Our target is a HIRAN domain-containing protein from Gammaproteobacteria.

The target sequence, which may be a single domain of that protein, is: MLLQESPLAGYQYHRAPGIWQFLQIGETLRLRREPANRYDRNAISVWFKNEHLGYVPRSENRTLAQMMDRGELLEGRIVRLLEDDNPWRRIRFSVFLST

The starting binder, a nanobody numbered sequentially along its chain, is: EVQLLESGGGLVQAGDSLRLSCAASGRTVSDFDMGWFRQAPGKEREFVAAIFRVGDGTYYADSVKGRFTISRDNAKNTVYLQMNSLKPEDTAIYYCAAIEDMAYVDGPGEEYYEYWGQGTQVTVSS

A model of the two together, with the target as the first chain:
Amino acid sequence: MLLQESPLAGYQYHRAPGIWQFLQIGETLRLRREPANRYDRNAISVWFKNEHLGYVPRSENRTLAQMMDRGELLEGRIVRLLEDDNPWRRIRFSVFLST
Amino acid sequence: EVQLLESGGGLVQAGDSLRLSCAASGRTVSDFDMGWFRQAPGKEREFVAAIFRVGDGTYYADSVKGRFTISRDNAKNTVYLQMNSLKPEDTAIYYCAAIEDMAYVDGPGEEYYEYWGQGTQVTVSS
Repeated sequence: MLLQESPLAGYQYHRAPGIWQFLQIGETLRLRREPANRYDRNAISVWFKNEHLGYVPRSENRTLAQMMDRGELLEGRIVRLLEDDNPWRRIRFSVFLST
Repeated sequence: EVQLLESGGGLVQAGDSLRLSCAASGRTVSDFDMGWFRQAPGKEREFVAAIFRVGDGTYYADSVKGRFTISRDNAKNTVYLQMNSLKPEDTAIYYCAAIEDMAYVDGPGEEYYEYWGQGTQVTVSS
């Protein structure tokens, strides 16, 4: 079930620039809850395989974090890739409830 | 705490250049993601340019791309906005702003910036 579509937060701070050529629309993304994150207690990191790409934006992560904290399984999927000067336009992804 | 003070504003003619400075005190500019915003009379404050604390990464609003350049001088603890080919629509109060970590937000929205200068007026006459 589609829950939301979001820009990737933090693109420029993590691994996405180094692996840009390996990213494709439709690729599955893993979501990891970070309840101990001191900057955002609702933080959800976004991963392609073992590479940390960034975060679900904190402005739209609260409901997703609550779902994950109660054991719901969420996954992501790349829906847009753009070579854009704006780092927040470079990757968009959707979030799905997988069970 | 960081304190930010803008300077370098003034009255210029269309086509002129102007460099704004944002002097920081209390903490170093290298600890922050720094940005410039502007507010024209009767309009909402809008994003102009950002320089990220990671490397020399920069990002510009479409309306200023190719004309404005943001830069940082860590030795002087100062961020600059070089404004070339100025237009009357660039007339605004220009604000320097800082945030400790932009890694969790969805854009350079003004609501995310924690520290702000008082602004400096730029007026571009035709």

Every structure and every effect here comes from comparing computed models, and none has been measured.

For our first candidate, D101N, predicted affinity goes up. Asp101 sits in the binder's CDR3 loop, where it only grazes the target's Tyr39. Asparagine is nearly the same size, and it settles against that tyrosine. A plausible reading is that a neutral amide lies beside an aromatic ring more comfortably than a carboxylate, which prefers to stay in water. We carry D101N forward, and this becomes the parent sequence, the best so far, against which we compare the next candidate.

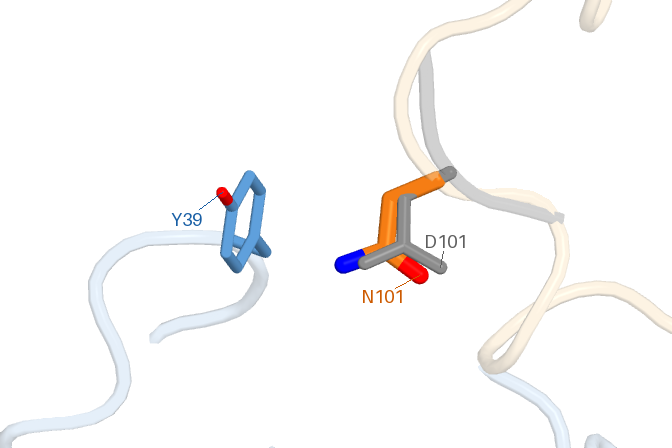
D101N beside the target's Tyr39, with the old side chain in gray, the new one in orange and target residues in blue. Here and below, any dashes link polar atoms that lie close in one sampled model; the text counts only contacts that most of the models share.

Adding Y59W to the binder should make binding weaker. Tyr59, in CDR2, hydrogen bonds to the target's Asn86 and rests against both Asn86 and Trp88. Tryptophan keeps that packing and also reaches the target's Pro87, but the hydrogen bond goes. So touching more of the target is no guarantee of a gain, and the larger ring may simply be an awkward fit. We keep the parent sequence.

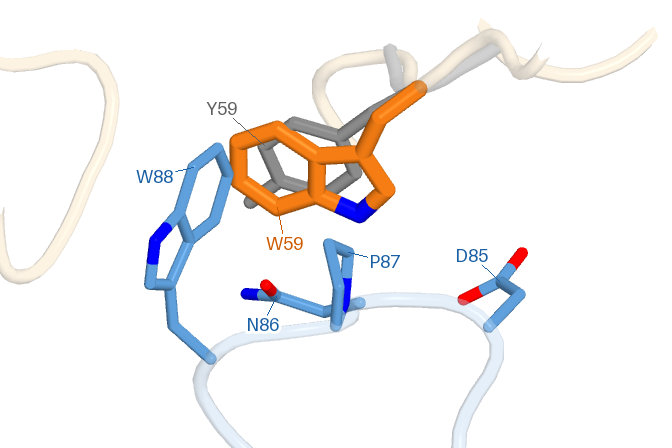
Y59W with the target's Asp85, Asn86, Pro87 and Trp88.

Incorporating M102L is predicted to reduce affinity. Methionine and leucine both lie against the target's Trp88 from this CDR3 position, but look next door: the binder's Asn101 loses its contact with Tyr39. Perhaps the branched, less flexible leucine can only meet the tryptophan by shifting the loop. Met102 stays.

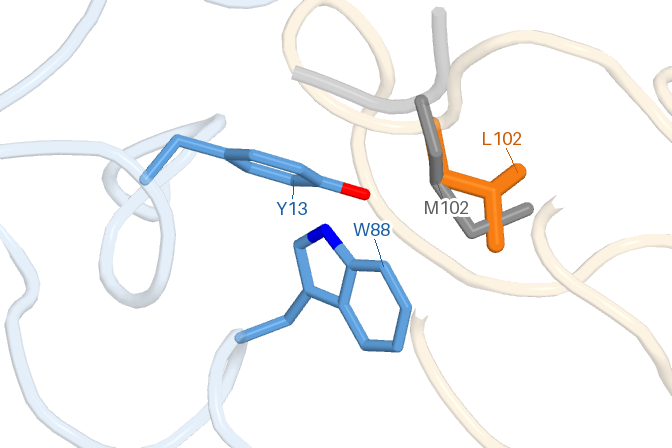
M102L with the target's Tyr13 and Trp88.

Next comes G55D, and relative to the parent sequence, predicted binding improves. Neither glycine nor aspartate makes a lasting contact with the target from this spot in CDR2. What changes is the neighbor, the binder's Val54, which now leans on the target's Gln12 as well as Tyr13. The effect may be indirect, since replacing a flexible glycine can steady a loop. The parent sequence now carries D101N+G55D.

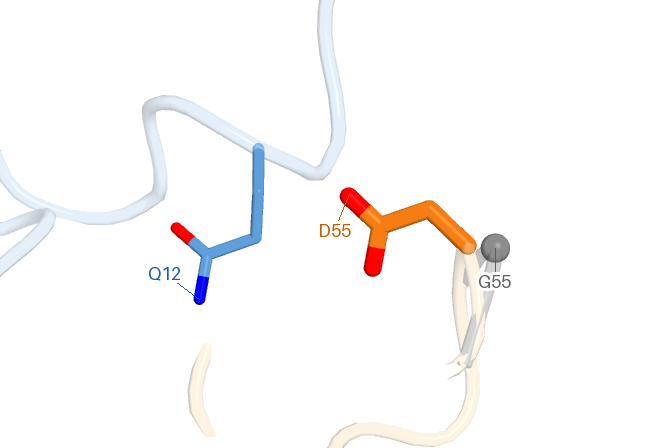
G55D and the target's Gln12.

The R53W variant's modelled affinity sinks below that of the parent sequence. Arg53, also in CDR2, lies against the target's Tyr13, and so does the tryptophan that replaces it. The contacts don't explain the loss, and we leave the arginine in place.

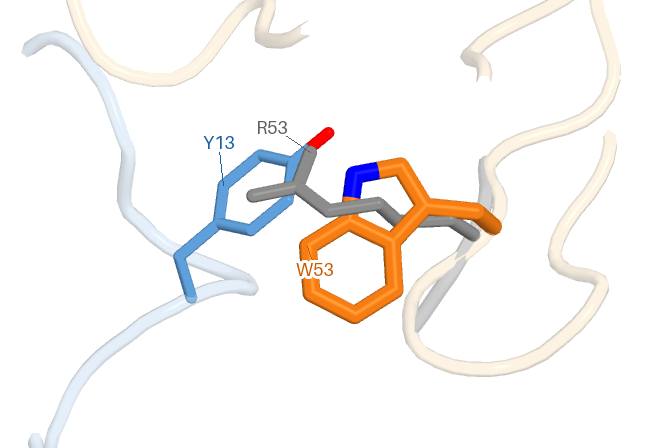
R53W with the target's Tyr13.

On this prediction, F52V+D55H would make binding much weaker. In CDR2, Phe52 covers the target's Pro87 and Trp88, a natural match because aromatic rings pack well with proline and with each other. The shorter valine leaves both and just brushes Gln12 and Tyr13, while the binder's His55 skims Gln12. The binder's Tyr59 also loses its hydrogen bond and packing with Asn86. It is tempting to blame the missing ring, but the substitutions come together and we cannot separate them. Neither is kept.

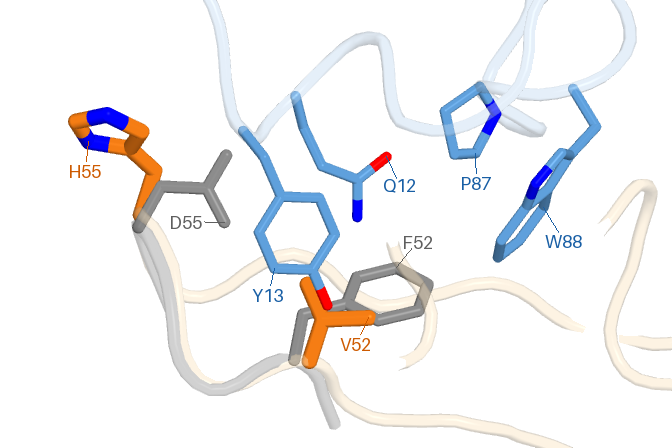
F52V+D55H with the target's Gln12, Tyr13, Pro87 and Trp88.

For R53W+V105T, predicted affinity is sharply down. The binder's Trp53 again lies on the target's Tyr13. In CDR3, Val105 hydrogen bonds through its backbone to the target's Trp88, and threonine preserves that bond. Elsewhere, the binder's Tyr104 gains packing with the target's Arg58, while its Tyr59 comes off Trp88. The drop is larger than with R53W alone, which suggests that swapping a methyl group for a hydroxyl at 105 adds a cost, at least alongside Trp53. We set both aside.

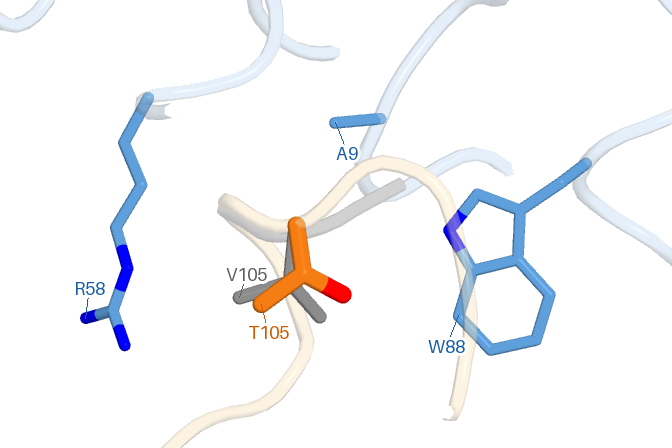
V105T with the target's Ala9, Arg58 and Trp88.

Putting Y104T into the binder should make binding weaker. Tyr104 is a busy CDR3 residue: it hydrogen bonds to the target's Asn37, nestles against Asn37, Tyr39 and Tyr55, and forms a backbone-to-backbone hydrogen bond with Arg58. Threonine keeps the backbone bond and the contact with Tyr55, but loses Asn37 and Tyr39. It has a hydroxyl too, though apparently without the reach that the ring provides. The parent sequence stands.

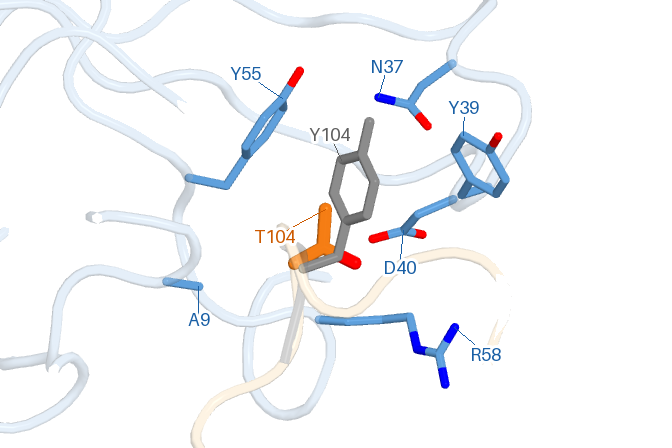
Y104T with the target's Asn37, Tyr39, Tyr55 and Arg58.

Incorporating Y59W again, now with Asp55 in the binder, is expected to reduce affinity greatly. This time tryptophan lies on the target's Asp85 and Asn86, giving up both tyrosine's hydrogen bond to Asn86 and its packing with Trp88. Leaving Trp88 may be why the penalty is steeper. The bulkier ring has now fared worse in both backgrounds, and we do not adopt it.

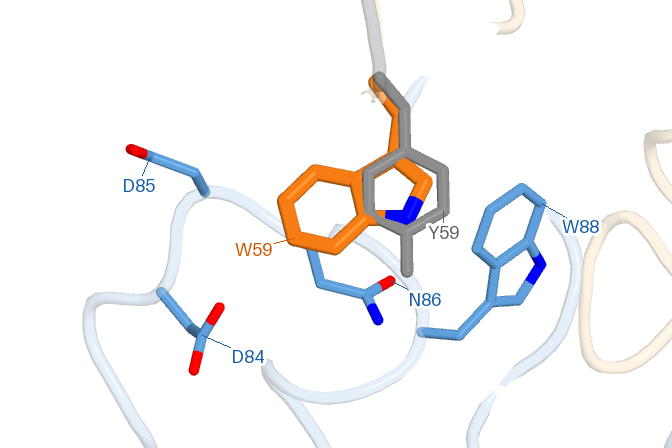
Y59W with the target's Asp85, Asn86 and Trp88.

Now take Y104D; against the parent sequence, computed binding deteriorates badly. Aspartate keeps the backbone bond, packs with the target's Tyr55 and Arg58, and even forms a salt bridge with that arginine. But it loses Asn37 and Tyr39 and brings its negative charge close to the target's Asp40. The binder's Ala103 also slips off Tyr13. The salt bridge seems poor compensation for all this, so the tyrosine remains.

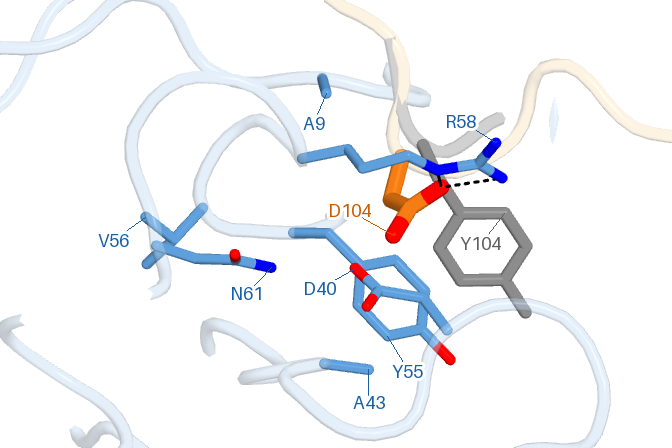
Y104D with the target's Asp40, Tyr55 and Arg58.

The Y104R variant's predicted affinity falls far below that of the parent sequence. Arginine lies along the target's Tyr55, hydrogen bonds to it and retains the backbone bond with Arg58. Yet Asn37 and Tyr39 are lost once more. Notice what our small polar, negative and positive replacements share: all abandon those same target residues. We can infer that the site favors tyrosine's shape and hydroxyl over either charge, and we keep it.

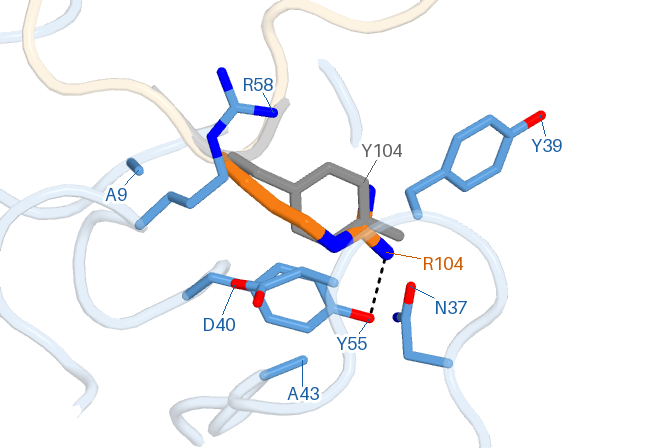
Y104R with the target's Asn37, Tyr39, Tyr55 and Arg58.

By this prediction, V54I would leave binding about the same. In CDR2, valine and isoleucine both rest on the target's Gln12 and Tyr13. There seems to be room for the extra carbon but little reward for it, so the parent sequence keeps its valine.

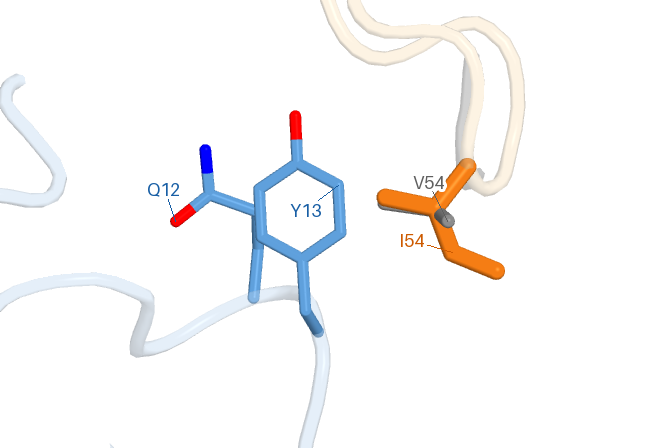
V54I with the target's Gln12 and Tyr13.

With V105K+Y112L, both in CDR3, predicted affinity drops steeply. In the parent sequence, Val105 makes its backbone bond to the target's Trp88, and Tyr112 lightly touches the target's Arg58 and Ser59. The candidate cannot be placed reliably on the target, so we have no new contacts to read. A long, charged lysine may be unwelcome at 105, but neither substitution is tested alone. We discard the pair.

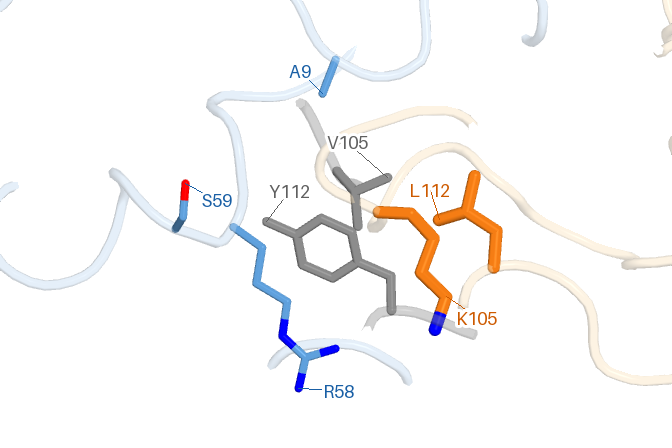
V105K+Y112L with the target's Ala9, Arg58 and Ser59.

Adding Y59G+N101I should make binding far weaker. Glycine removes the binder side chain that meets the target's Asn86 and Trp88, and isoleucine replaces the amide that lies on Tyr39. Again, no trustworthy binding arrangement emerges. Disturbing both CDR2 and CDR3 may be too much, though we cannot divide the blame, and the parent sequence is unchanged.

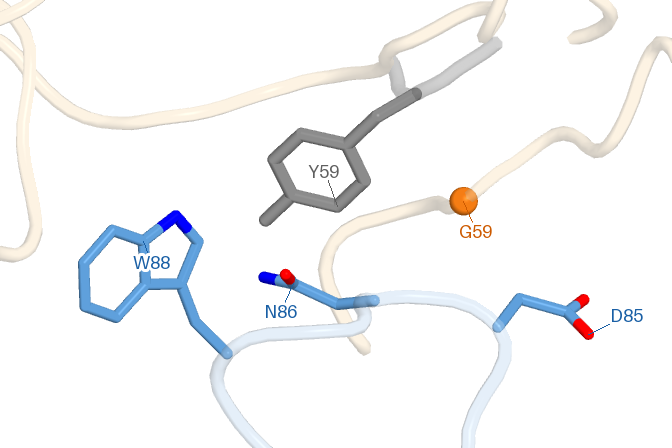
Y59G with the target's Asp85, Asn86 and Trp88.

Incorporating V54N is predicted to lower affinity. Asparagine stays on the target's Tyr13 and trades valine's packing against Gln12 for a hydrogen bond to that residue's backbone. Since isoleucine is tolerated here, the likely lesson is that this spot prefers a nonpolar side chain. An amide must shed water to bind, and its new bond may not repay that cost. We stay with valine.

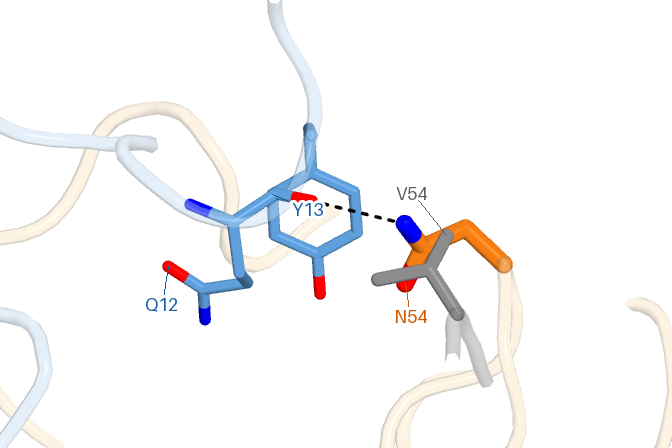
V54N with the target's Gln12 and Tyr13.

We turn to G57S+Y59F; relative to the parent sequence, predicted binding improves. At the binder's position 57 in CDR2, neither glycine nor serine holds a steady contact with the target. Phe59 has no hydroxyl for the hydrogen bond to Asn86, but it lies along the target's Asp85, Asn86, Pro87 and Trp88. So that bond is dispensable in this setting, which suggests that tryptophan's trouble is more one of shape. Phenylalanine may fit better, serine may steady the loop, or both; we have no candidate that separates them. We carry both forward.

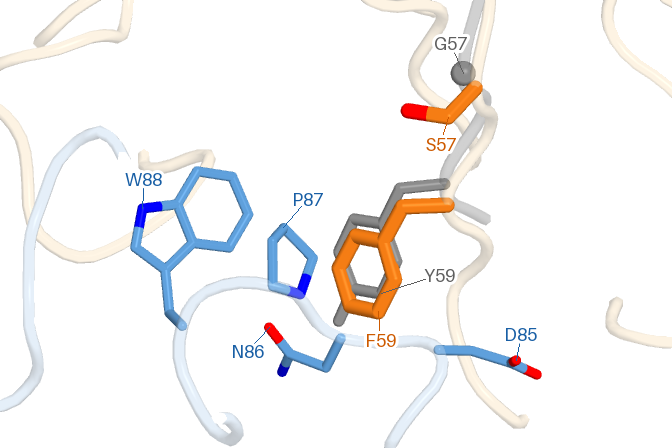
G57S+Y59F with the target's Asp85, Asn86, Pro87 and Trp88.

That gives us our best design overall, G55D+G57S+Y59F+D101N, with a confidently modelled interface and predicted binding far better than at the start.

Its sequence is: EVQLLESGGGLVQAGDSLRLSCAASGRTVSDFDMGWFRQAPGKEREFVAAIFRVDDSTFYADSVKGRFTISRDNAKNTVYLQMNSLKPEDTAIYYCAAIENMAYVDGPGEEYYEYWGQGTQVTVSS

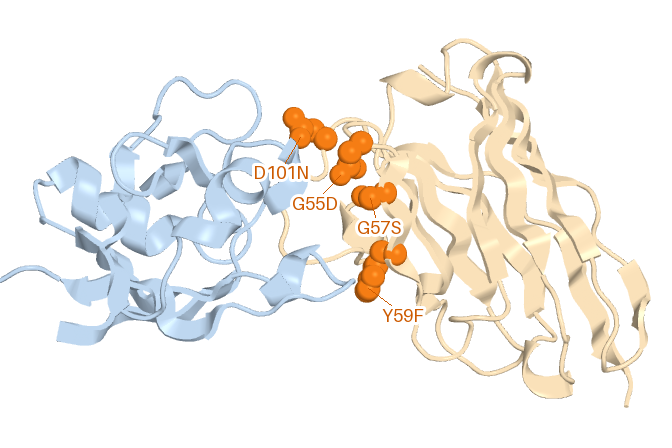
The whole final complex, with the target in pale blue, the binder in pale orange and the side chains that differ from the start as orange spheres.

So what does this target want from a binder? The predictions favor nonpolar cover around its Pro87 and Trp88, supplied by the binder's Phe52, Phe59, Met102 and Pro108. They favor a tyrosine at binder position 104, reaching the target's Asn37, Tyr39 and Tyr55, and a neutral asparagine over aspartate at 101. Against the target's Gln12 and Tyr13, they favor valine or isoleucine at binder position 54, supported by Arg53 and Asp55.

The final model also has backbone hydrogen bonds from the binder's Ala103, Tyr104 and Val105 to the target's Gly10, Arg58 and Trp88, respectively. The binder's Asp33 hydrogen bonds to Tyr13, and its framework Lys65 forms a salt bridge with Asp85. Its Asp106 hydrogen bonds to the target's Ser59, despite sitting near the like charge of Glu60. No candidate changes Asp33, Lys65, Ala103, Asp106 or Pro108, so their value is untested.

In the binder, the predictions argue against tryptophan at 53 or 59, leucine at 102, asparagine at 54, and a small or charged residue at 104. Less firmly, because those substitutions come in pairs, they discourage removing the ring at 52 or 59 and making 105 polar. Above all, they favor preserving close packing over trading it for a new hydrogen bond or salt bridge.